# An antibody Fv against a MoaD/ThiS family protein

The binder covered a face of a MoaD/ThiS family protein from Thermoplasmata formed by helices carrying lysine, arginine and leucine, and by the neighbouring proline- and glycine-rich C-terminal tail.

Target: MITVKFYGKLRQLLGSEIKIEEEMKSIEDLLRFLAEKNENIKKLKEHLIFSINQKQASLHDEIKDGDEVSVFLPPTGG

Starting Fv: VH: DVQLKQSGSSLVQPSQSLSVTCTVSGFSITDAWVHWVRQSPGKGLEWLGVISTGGLTFYNAAFISRLSITKDNSKSQVFFKMNSLQARDTAIYYCAREIDLEDNTEVMDYWGQGTSVTVSS VL: DIQVTQTPSSLSASLGGKVTITCKTSQDILKFVAWYQHKPGKGPRLLIHYASRSAPGIPSRFSGSGSGRDYSFSISNLEPEDIATYYCLQELSPPTFGGGTKLEIK

The two are predicted to dock like this:
């Protein structure tokens, strides 16, 4: 089970937290899963920043059972 | 009683630097982000940048090479510095508080009174 | 950057009347739009956020709506204090403002 926390304006779209029972190998897999649940994720993905257990992560970084993933939508241009 | 008070208007020579101080009351800058926005003749409002509760900064790409935002939490002050000013930088500069409203939205709600900056040609 | 087209650039209306201002964006901004009132010598005043939600203390005669790339803001029962310039702001990165709408009341 993975805990996913959303910050900033993302909370309007996704709430503050969800728990996912499905197996996820990477942040990229997580994004595909979230995009199936909420189409707005597809529109935002280029603007998102991630962490795994409070360490910055990239799309290809691995996710393990019990991990906490944080997702941010910062106010920056890029 | 939330207030953002800005340092007064200034006349700046070309290529010189602008410094504006935003002093806040009624809230802590450890609890809110502070944005900077300017209004220039004919261009309207432009977002310049923001400093987070923890002191991280995010800048508009058009200004990033000459813009610095810092703060002093103990003085309740946010400092805006912009280098290499030219005539086109003549504008009114604003600081604004971003707060997380109870409905999970983040928005610039309270603004300073503005600092009028004229760059002589 | 996301382009914001605000129309009209100015308008004139009667006391007690209603006006509507629109903002169109170059891409879907997912309702992340705010509306501000701006009077000379003062900082902008937040009226509406998240397309349709009133800021605390804002009268209900100020309203907003829209989704996707098309957003509207209305003032009903116009009062003399509503003479101002109004701006929309799209709040994705980087935030960008509409060109403003100057409201006059006869």
């Amino acid at each position: 089970m993975i805990t996913v926390k959303f910050y900033g304006k993302l909370r309007q779209l996704l709430g503050s937290e969800i728990k996912i029972e499905e197996e996820m190998k990477s942040i990229e897999d997580l994004l595909r899963f979230l995009a199936e649940k909420n189409e707005n994720i597809k529109k935002l993905k280029e603007h998102l920043i991630f962490s795994i257990n409070q360490k910055q992560a990239s799309l290809h970084d691995e996710i393990k059972d019990g991990d906490e993933v944080s997702v941010f939508l910062p106010p920056t241009g890029g | 009683d939330v207030q953002l008070k800005q340092s007064g208007s200034s006349l700046v020579q070309p290529s010189q630097s602008l410094s504006v101080t935003c002093t806040v009351s009624g809230f802590s800058i450890t609890d809110a982000w502070v944005h900077w926005v300017r209004q220039s003749p004919g261009k309207g409002l432009e977002w310049l940048g923001v400093i987070s509760t923890g002191g991280l900064t995010f800048y508009n790409a058009a200004f990033i090479s000459r813009l610095s935002i810092t703060k002093d939490n103990s003085k309740s002050q946010v400092f805006f510095k912009m280098n290499s000013l030219q005539a086109r930088d003549t504008a009114i500069y604003y600081c604004a508080r971003e707060i997380d409203l109870e409905d999970n939205t983040e928005v610039m709600d309270y603004w300073g009174q503005g600092t009028s900056v004229t760059v002589s040609s | 950057d996301i382009q914001v087209t605000q129309t009209p650039s100015s308008l004139s209306a009667s006391l007690g009347g209603k006006v509507t201002i629109t903002c169109k964006t170059s891409q879907d901004i997912l309702k992340f739009v705010a509306w501000y009132q701006h009077k000379p010598g003062k900082g902008p005043r937040l009226l509406i956020h998240y397309a349709s939600r009133s800021a605390p203390g804002i009268p209900s005669r100020f309203s907003g709506s829209g989704s996707g790339r098309d957003y509207s803001f209305s003032i009903s029962n116009l009062e003399p204090e509503d003479i101002a310039t109004y701006y929309c702001l799209q709040e994705l990165s980087p935030p960008t403002f509409g060109g403003g709408t100057k409201l006059e009341i006869k």

Numbering is sequential along each chain, without an antibody scheme. Binder residues are marked VH or VL, and unmarked residues are the target's. All structures and outcomes were computed, and none was confirmed by experiment.

## 1. VH F58T and VL F32N

VH F58 in CDR-H2 rested against P74 and T76, while VL F32 in CDR-L1 covered K9, Q12 and L13. The variant scored below the starting design and had no reliable pose. Trading both rings for small polar groups probably gave up buried surface.

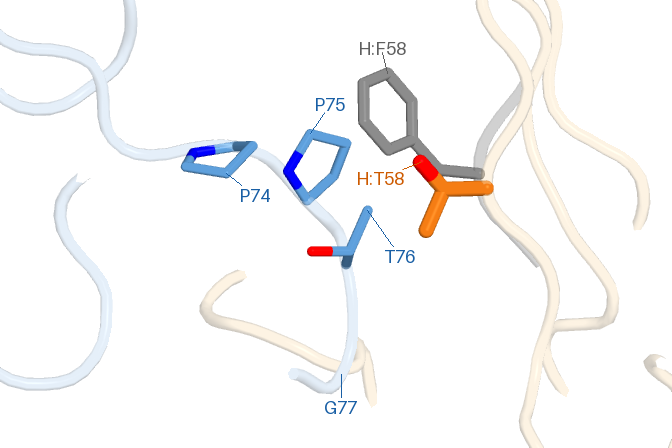
VH F58T overlaid on the earlier pose near P74 and T76, with the old side chain gray, the new one orange and target residues blue. Each close-up shows one of several predicted models, with close polar atoms joined by dashes; some don't hold up in repeat predictions, and the text doesn't count them.

## 2. VH E106Y and VL R53H

VH E106 in CDR-H3 touched G8, hydrogen-bonded to K9 through backbone and formed a salt bridge with R11. VL R53 in CDR-L2 hydrogen-bonded to Q12. The swaps were predicted to be harmless but brought no gain, so neither was kept. The pose was too uncertain to explain why.

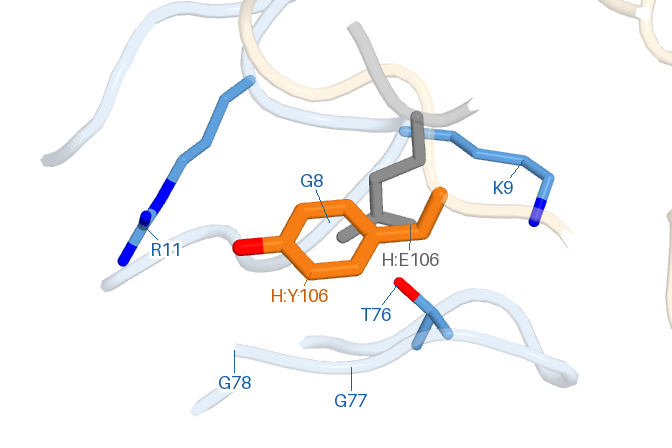
VH E106Y near G8, K9 and R11.

## 3. VL L30D and VL E91D

VL L30 lay against N40 and L44, and VL E91 in CDR-L3 paired with the charge of K9. The predicted effect was negative. No dependable pose emerged, though a carboxylate beside the nonpolar L44 may have been costly.

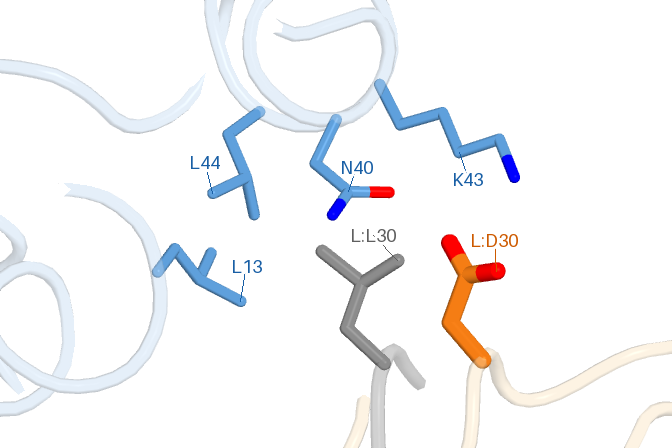
VL L30D overlaid on the earlier pose near N40, K43 and L44.

## 4. VH D100R and VL L30I

VH D100 in CDR-H3 formed a salt bridge with R11, and VL L30 touched N40 and L44. The variant scored about level with the starting design and was set aside. Isoleucine preserved nonpolar character, but the uncertain pose left the tolerance of a charge reversal unexplained.

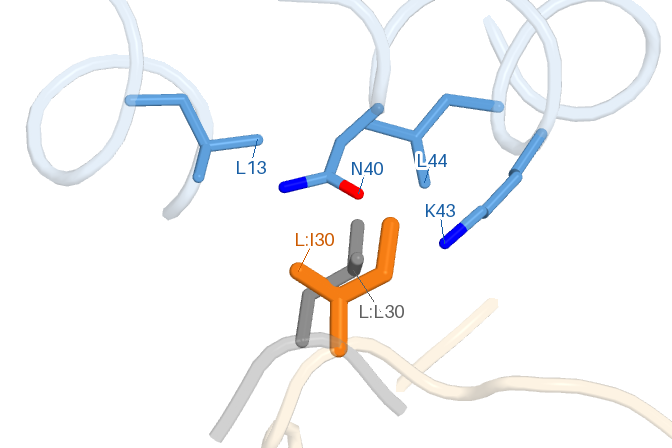
VL L30I near L13, N40, K43 and L44.

## 5. VH F58L and VL S93R

Both positions faced the tail: VH F58 contacted P74 and T76, while VL S93 touched P75 and T76 and hydrogen-bonded to the backbone of P74 and T76. The pair was predicted to be harmful, and the complex could not be modelled with confidence. Losing the ring or adding a long cation may have disturbed the fit.

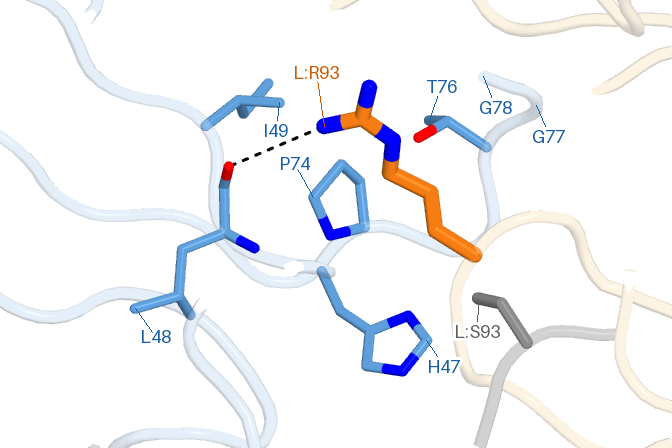
VL S93R near H47, P74 and T76.

## 6. VH F58W and VH E106Y

VH F58 sat against P74 and T76, and VH E106 engaged G8, K9 and R11. This variant scored above the starting design and became the best design so far.

VH W58 lay on P74 and P75, VH Y106 spread over G8, K9, R11 and Q12, and VH V50 reached P75. Hydrogen bonds from VH D103 and VL R53 to Q12 disappeared. Broad rings suit prolines and the aliphatic stems of long side chains, so packing plausibly outweighed the lost polar contacts. Neither swap was tested alone.

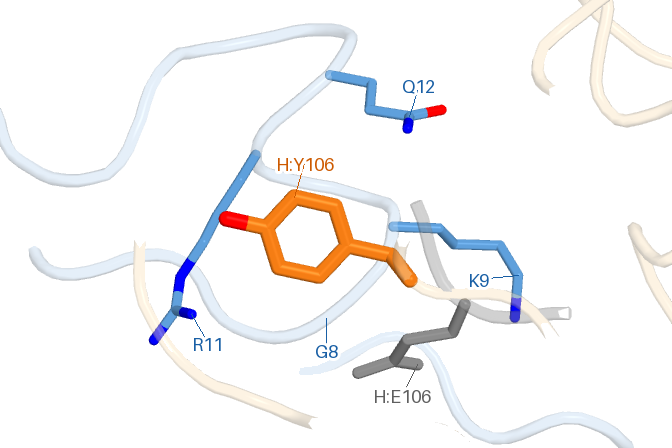
VH E106Y near G8, K9, R11 and Q12.

## 7. VL D28Q and VL P94S

VL D28 in CDR-L1 formed a salt bridge with K43, while VL P94 only grazed P75 and T76. The predicted effect was strongly negative relative to variant 6, with no trustworthy pose. Glutamine removed the charge, and serine may have loosened CDR-L3.

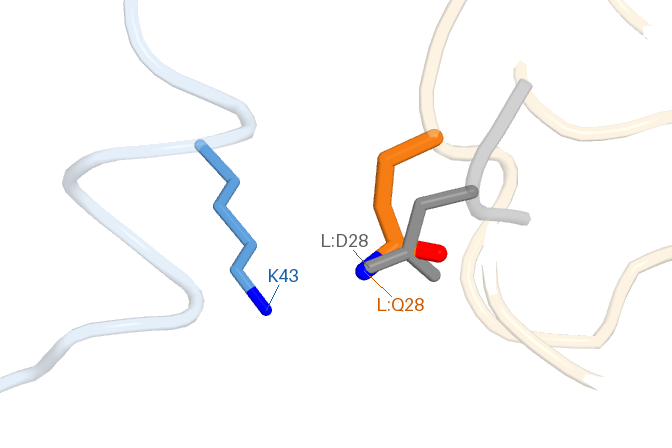
VL D28Q near K43.

## 8. VH D100E and VL S93L

VH D100 paired with R11 and hydrogen-bonded to the G8 backbone. VL S93 hydrogen-bonded to the backbone of P75, T76 and G77. The variant fell far below the best design so far by the score, and its pose was unresolved. A longer acid may have fitted poorly, and leucine lacked serine's hydroxyl.

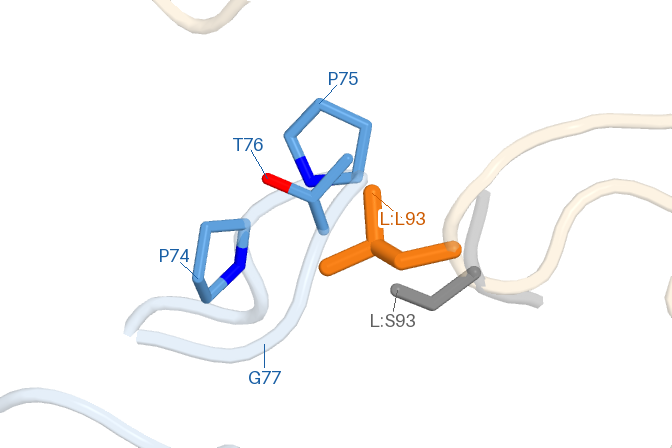
VL S93L overlaid on the earlier pose near P75, T76 and G77.

## 9. VL Y50L and VL P95V

VL Y50 in CDR-L2 covered Q12 and L13, and VL P95 touched P75. These swaps were predicted to be harmful. Without a reliable pose, lost aromatic surface and a more flexible CDR-L3 were both possible causes.

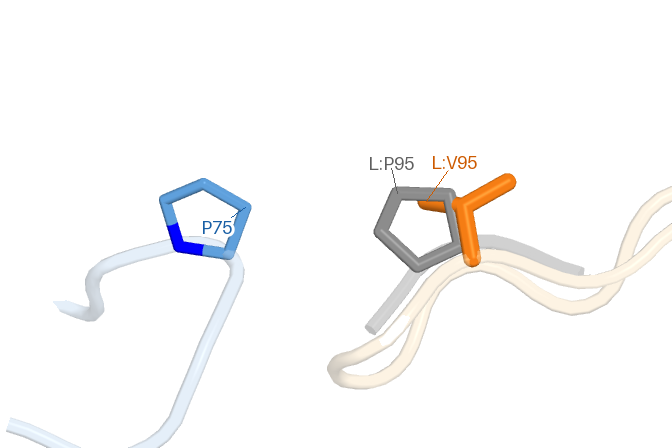
VL P95V overlaid on the earlier pose near P75.

## 10. VH E102N and VL Y50T

VH E102 in CDR-H3 hydrogen-bonded to S16, while VL Y50 lay over Q12 and L13. The variant scored below the best design so far. Its placement was uncertain, but both replacements were shorter and may have fallen short of their partners.

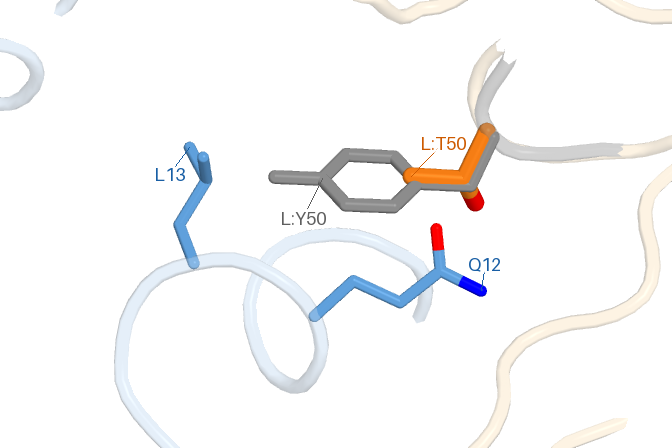
VL Y50T overlaid on the earlier pose near Q12 and L13.

## 11. VL E91D and VL S93L

In CDR-L3, VL E91 by now scarcely reached K9, and VL S93 hydrogen-bonded to the tail backbone. The predicted effect was strongly positive, making this the best design so far.

VL D91 formed a salt bridge and a backbone hydrogen bond with K9, while VL L93 settled against H47, L73 and T76. VL L92 gained a backbone hydrogen bond to K9, and VL Y50 bonded to the Q12 backbone. The shorter acid and added nonpolar surface may have seated the loop better. Both swaps had appeared in losing variants (3 and 8), so either their earlier partners were responsible or they depended on context, including each other.

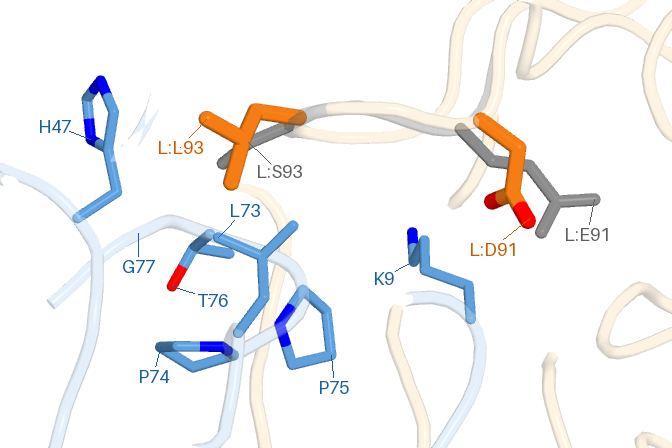
VL E91D and VL S93L near K9, H47, L73 and T76.

## 12. VH S52Y and VH T105I

VH S52 in CDR-H2 had no consistent target contact, and VH T105 in CDR-H3 only brushed Q12. The pair was predicted to be helpful and was carried forward in the new best design so far.

VH Y52 rested on P75, which VH W33 and VH V50 no longer touched. VH W33 now met G8, and VH D100 gained contact with Y7 and a hydrogen bond to the G8 backbone. Another ring against proline was a plausible benefit, although VH I105, with no lasting contact, could have helped by shaping its loop.

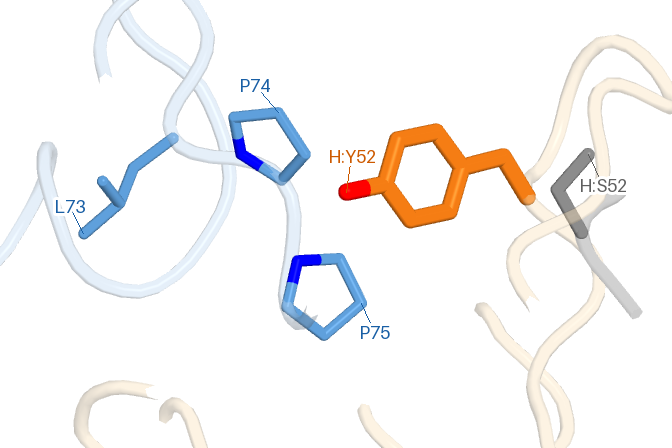
VH S52Y near L73, P74 and P75.

## 13. VL F32V and VL R53H

VL F32 spanned K9, Q12 and L13, whereas VL R53 hardly touched Q12. The variant was far inferior to variant 12 by the score.

VL V32 kept K9 and L13 but missed Q12, and VL H53 made no steady contact. VL L93 lost P75, and a salt bridge gained between VL D91 and K9 did not compensate. Since VL R53H had been tolerated in variant 2, the missing ring was the likelier cause.

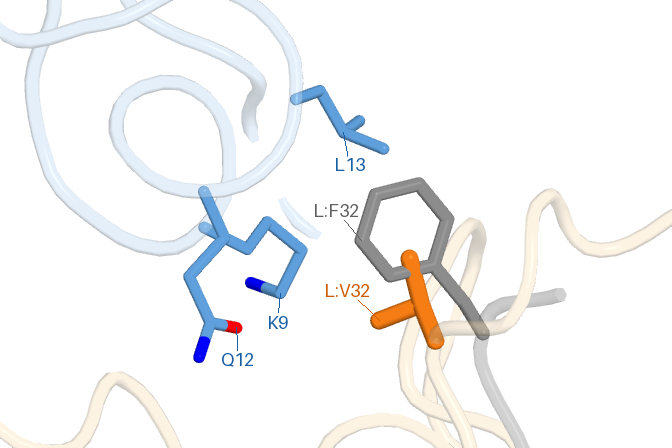
VL F32V near K9, Q12 and L13.

## 14. VL D28Y and VL L92Y

VL D28 paired with K43, and VL L92 in CDR-L3 leaned on L44. The swaps were predicted to be very harmful and yielded no convincing pose. The salt bridge was no longer possible, and a tyrosine may have crowded L44.

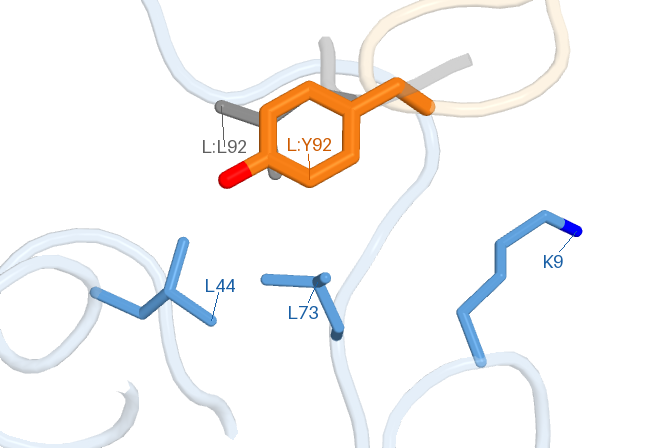
VL L92Y near K9, L44 and L73.

## 15. VL F32D and VL Y50F

VL F32 covered K9, Q12 and L13, and VL Y50 also touched Q12. This variant scored far below the best design so far, with an uncertain pose. Replacing a ring with a charge beside L13 was the more drastic change, though the lost tyrosine hydroxyl could also have mattered.

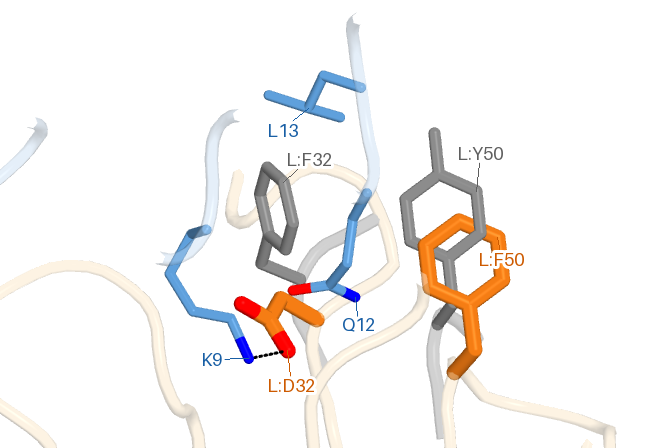
VL F32D and VL Y50F near K9, Q12 and L13.

## 16. VH W58L and VL L93M

VH W58 lay against I49, P74 and P75, while VL L93 contacted H47, L73, P75 and G77. The predicted effect was large and negative.

VH L58 touched P74 and T76 but lost I49 and P75, and VL M93 retained only H47. Both remained hydrophobic yet reached less of the target, suggesting that shape mattered here.

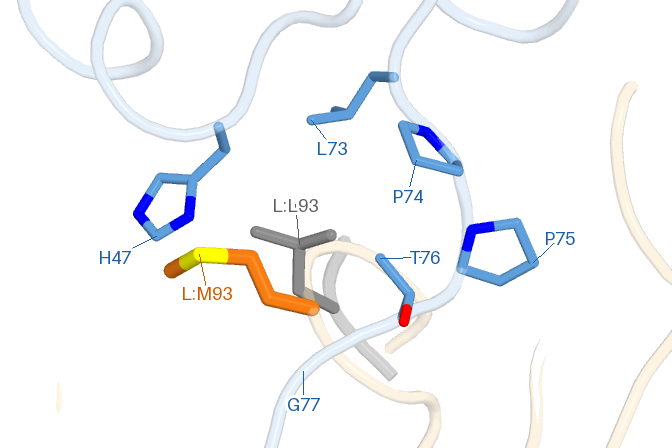
VL L93M near H47, L73, P75 and G77.

## 17. VH Y106N and VL D28G

VH Y106 covered G8, R11 and Q12, and VL D28 formed its salt bridge with K43. The variant scored far below the best design so far.

VH N106 touched only G8 and K9, and VL G28 made no stable contact. VH D100 also lost its contact with Y7 and its backbone-mediated hydrogen bonds to G8 and R11. The tyrosine may have supported CDR-H3, but its removal could not be separated from the lost salt bridge.

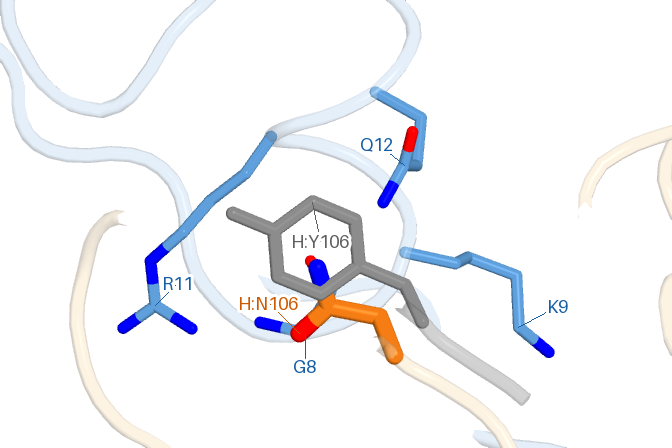
VH Y106N near G8, K9, R11 and Q12.

## The final design

Variant 12 was the overall best, scoring far above the start with a confidently predicted interface. It carried VH S52Y, F58W, T105I and E106Y, with VL E91D and S93L.

Final Fv: VH: DVQLKQSGSSLVQPSQSLSVTCTVSGFSITDAWVHWVRQSPGKGLEWLGVIYTGGLTWYNAAFISRLSITKDNSKSQVFFKMNSLQARDTAIYYCAREIDLEDNIYVMDYWGQGTSVTVSS VL: DIQVTQTPSSLSASLGGKVTITCKTSQDILKFVAWYQHKPGKGPRLLIHYASRSAPGIPSRFSGSGSGRDYSFSISNLEPEDIATYYCLQDLLPPTFGGGTKLEIK

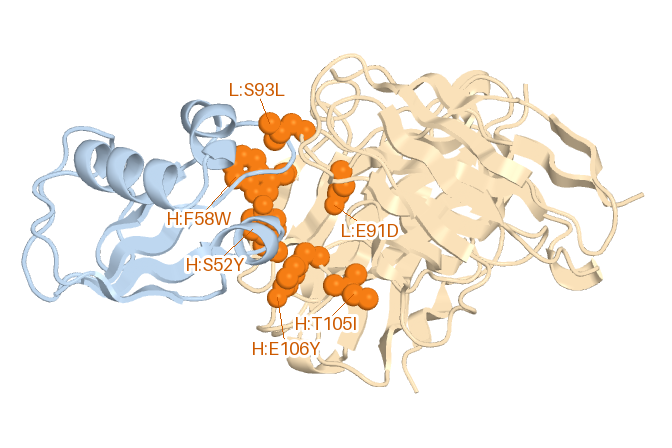
The final complex, with the target pale blue, the binder pale orange and side chains changed from the start as orange spheres.

## What the predictions favored

Because every swap came paired, these preferences were inferences. Along the tail, the predictions favored tryptophan at VH 58 against I49, P74 and P75, with tyrosine at VH 52 on P75. Leucine at VL 93 suited H47 and L73 when accompanied by aspartate at VL 91, which kept a backbone hydrogen bond to K9, though not its salt bridge, in the final model.

Around K9, R11, Q12 and L13, they favored aromatic cover from VL F32, VL Y50 and VH Y106. Nonpolar VL L30 and VL L92 suited L44. An acid at VL 28 appeared valuable opposite K43, since every variant lacking it fell sharply. VH D100 paired with R11, but the evidence for requiring that charge was mixed.

The changes to avoid, by these predictions, were shrinking the rings at VH 58, VH 106, VL 32 or VL 50, neutralizing VL D28, and placing an acid at VL 30 or VL 32 beside the target's leucines.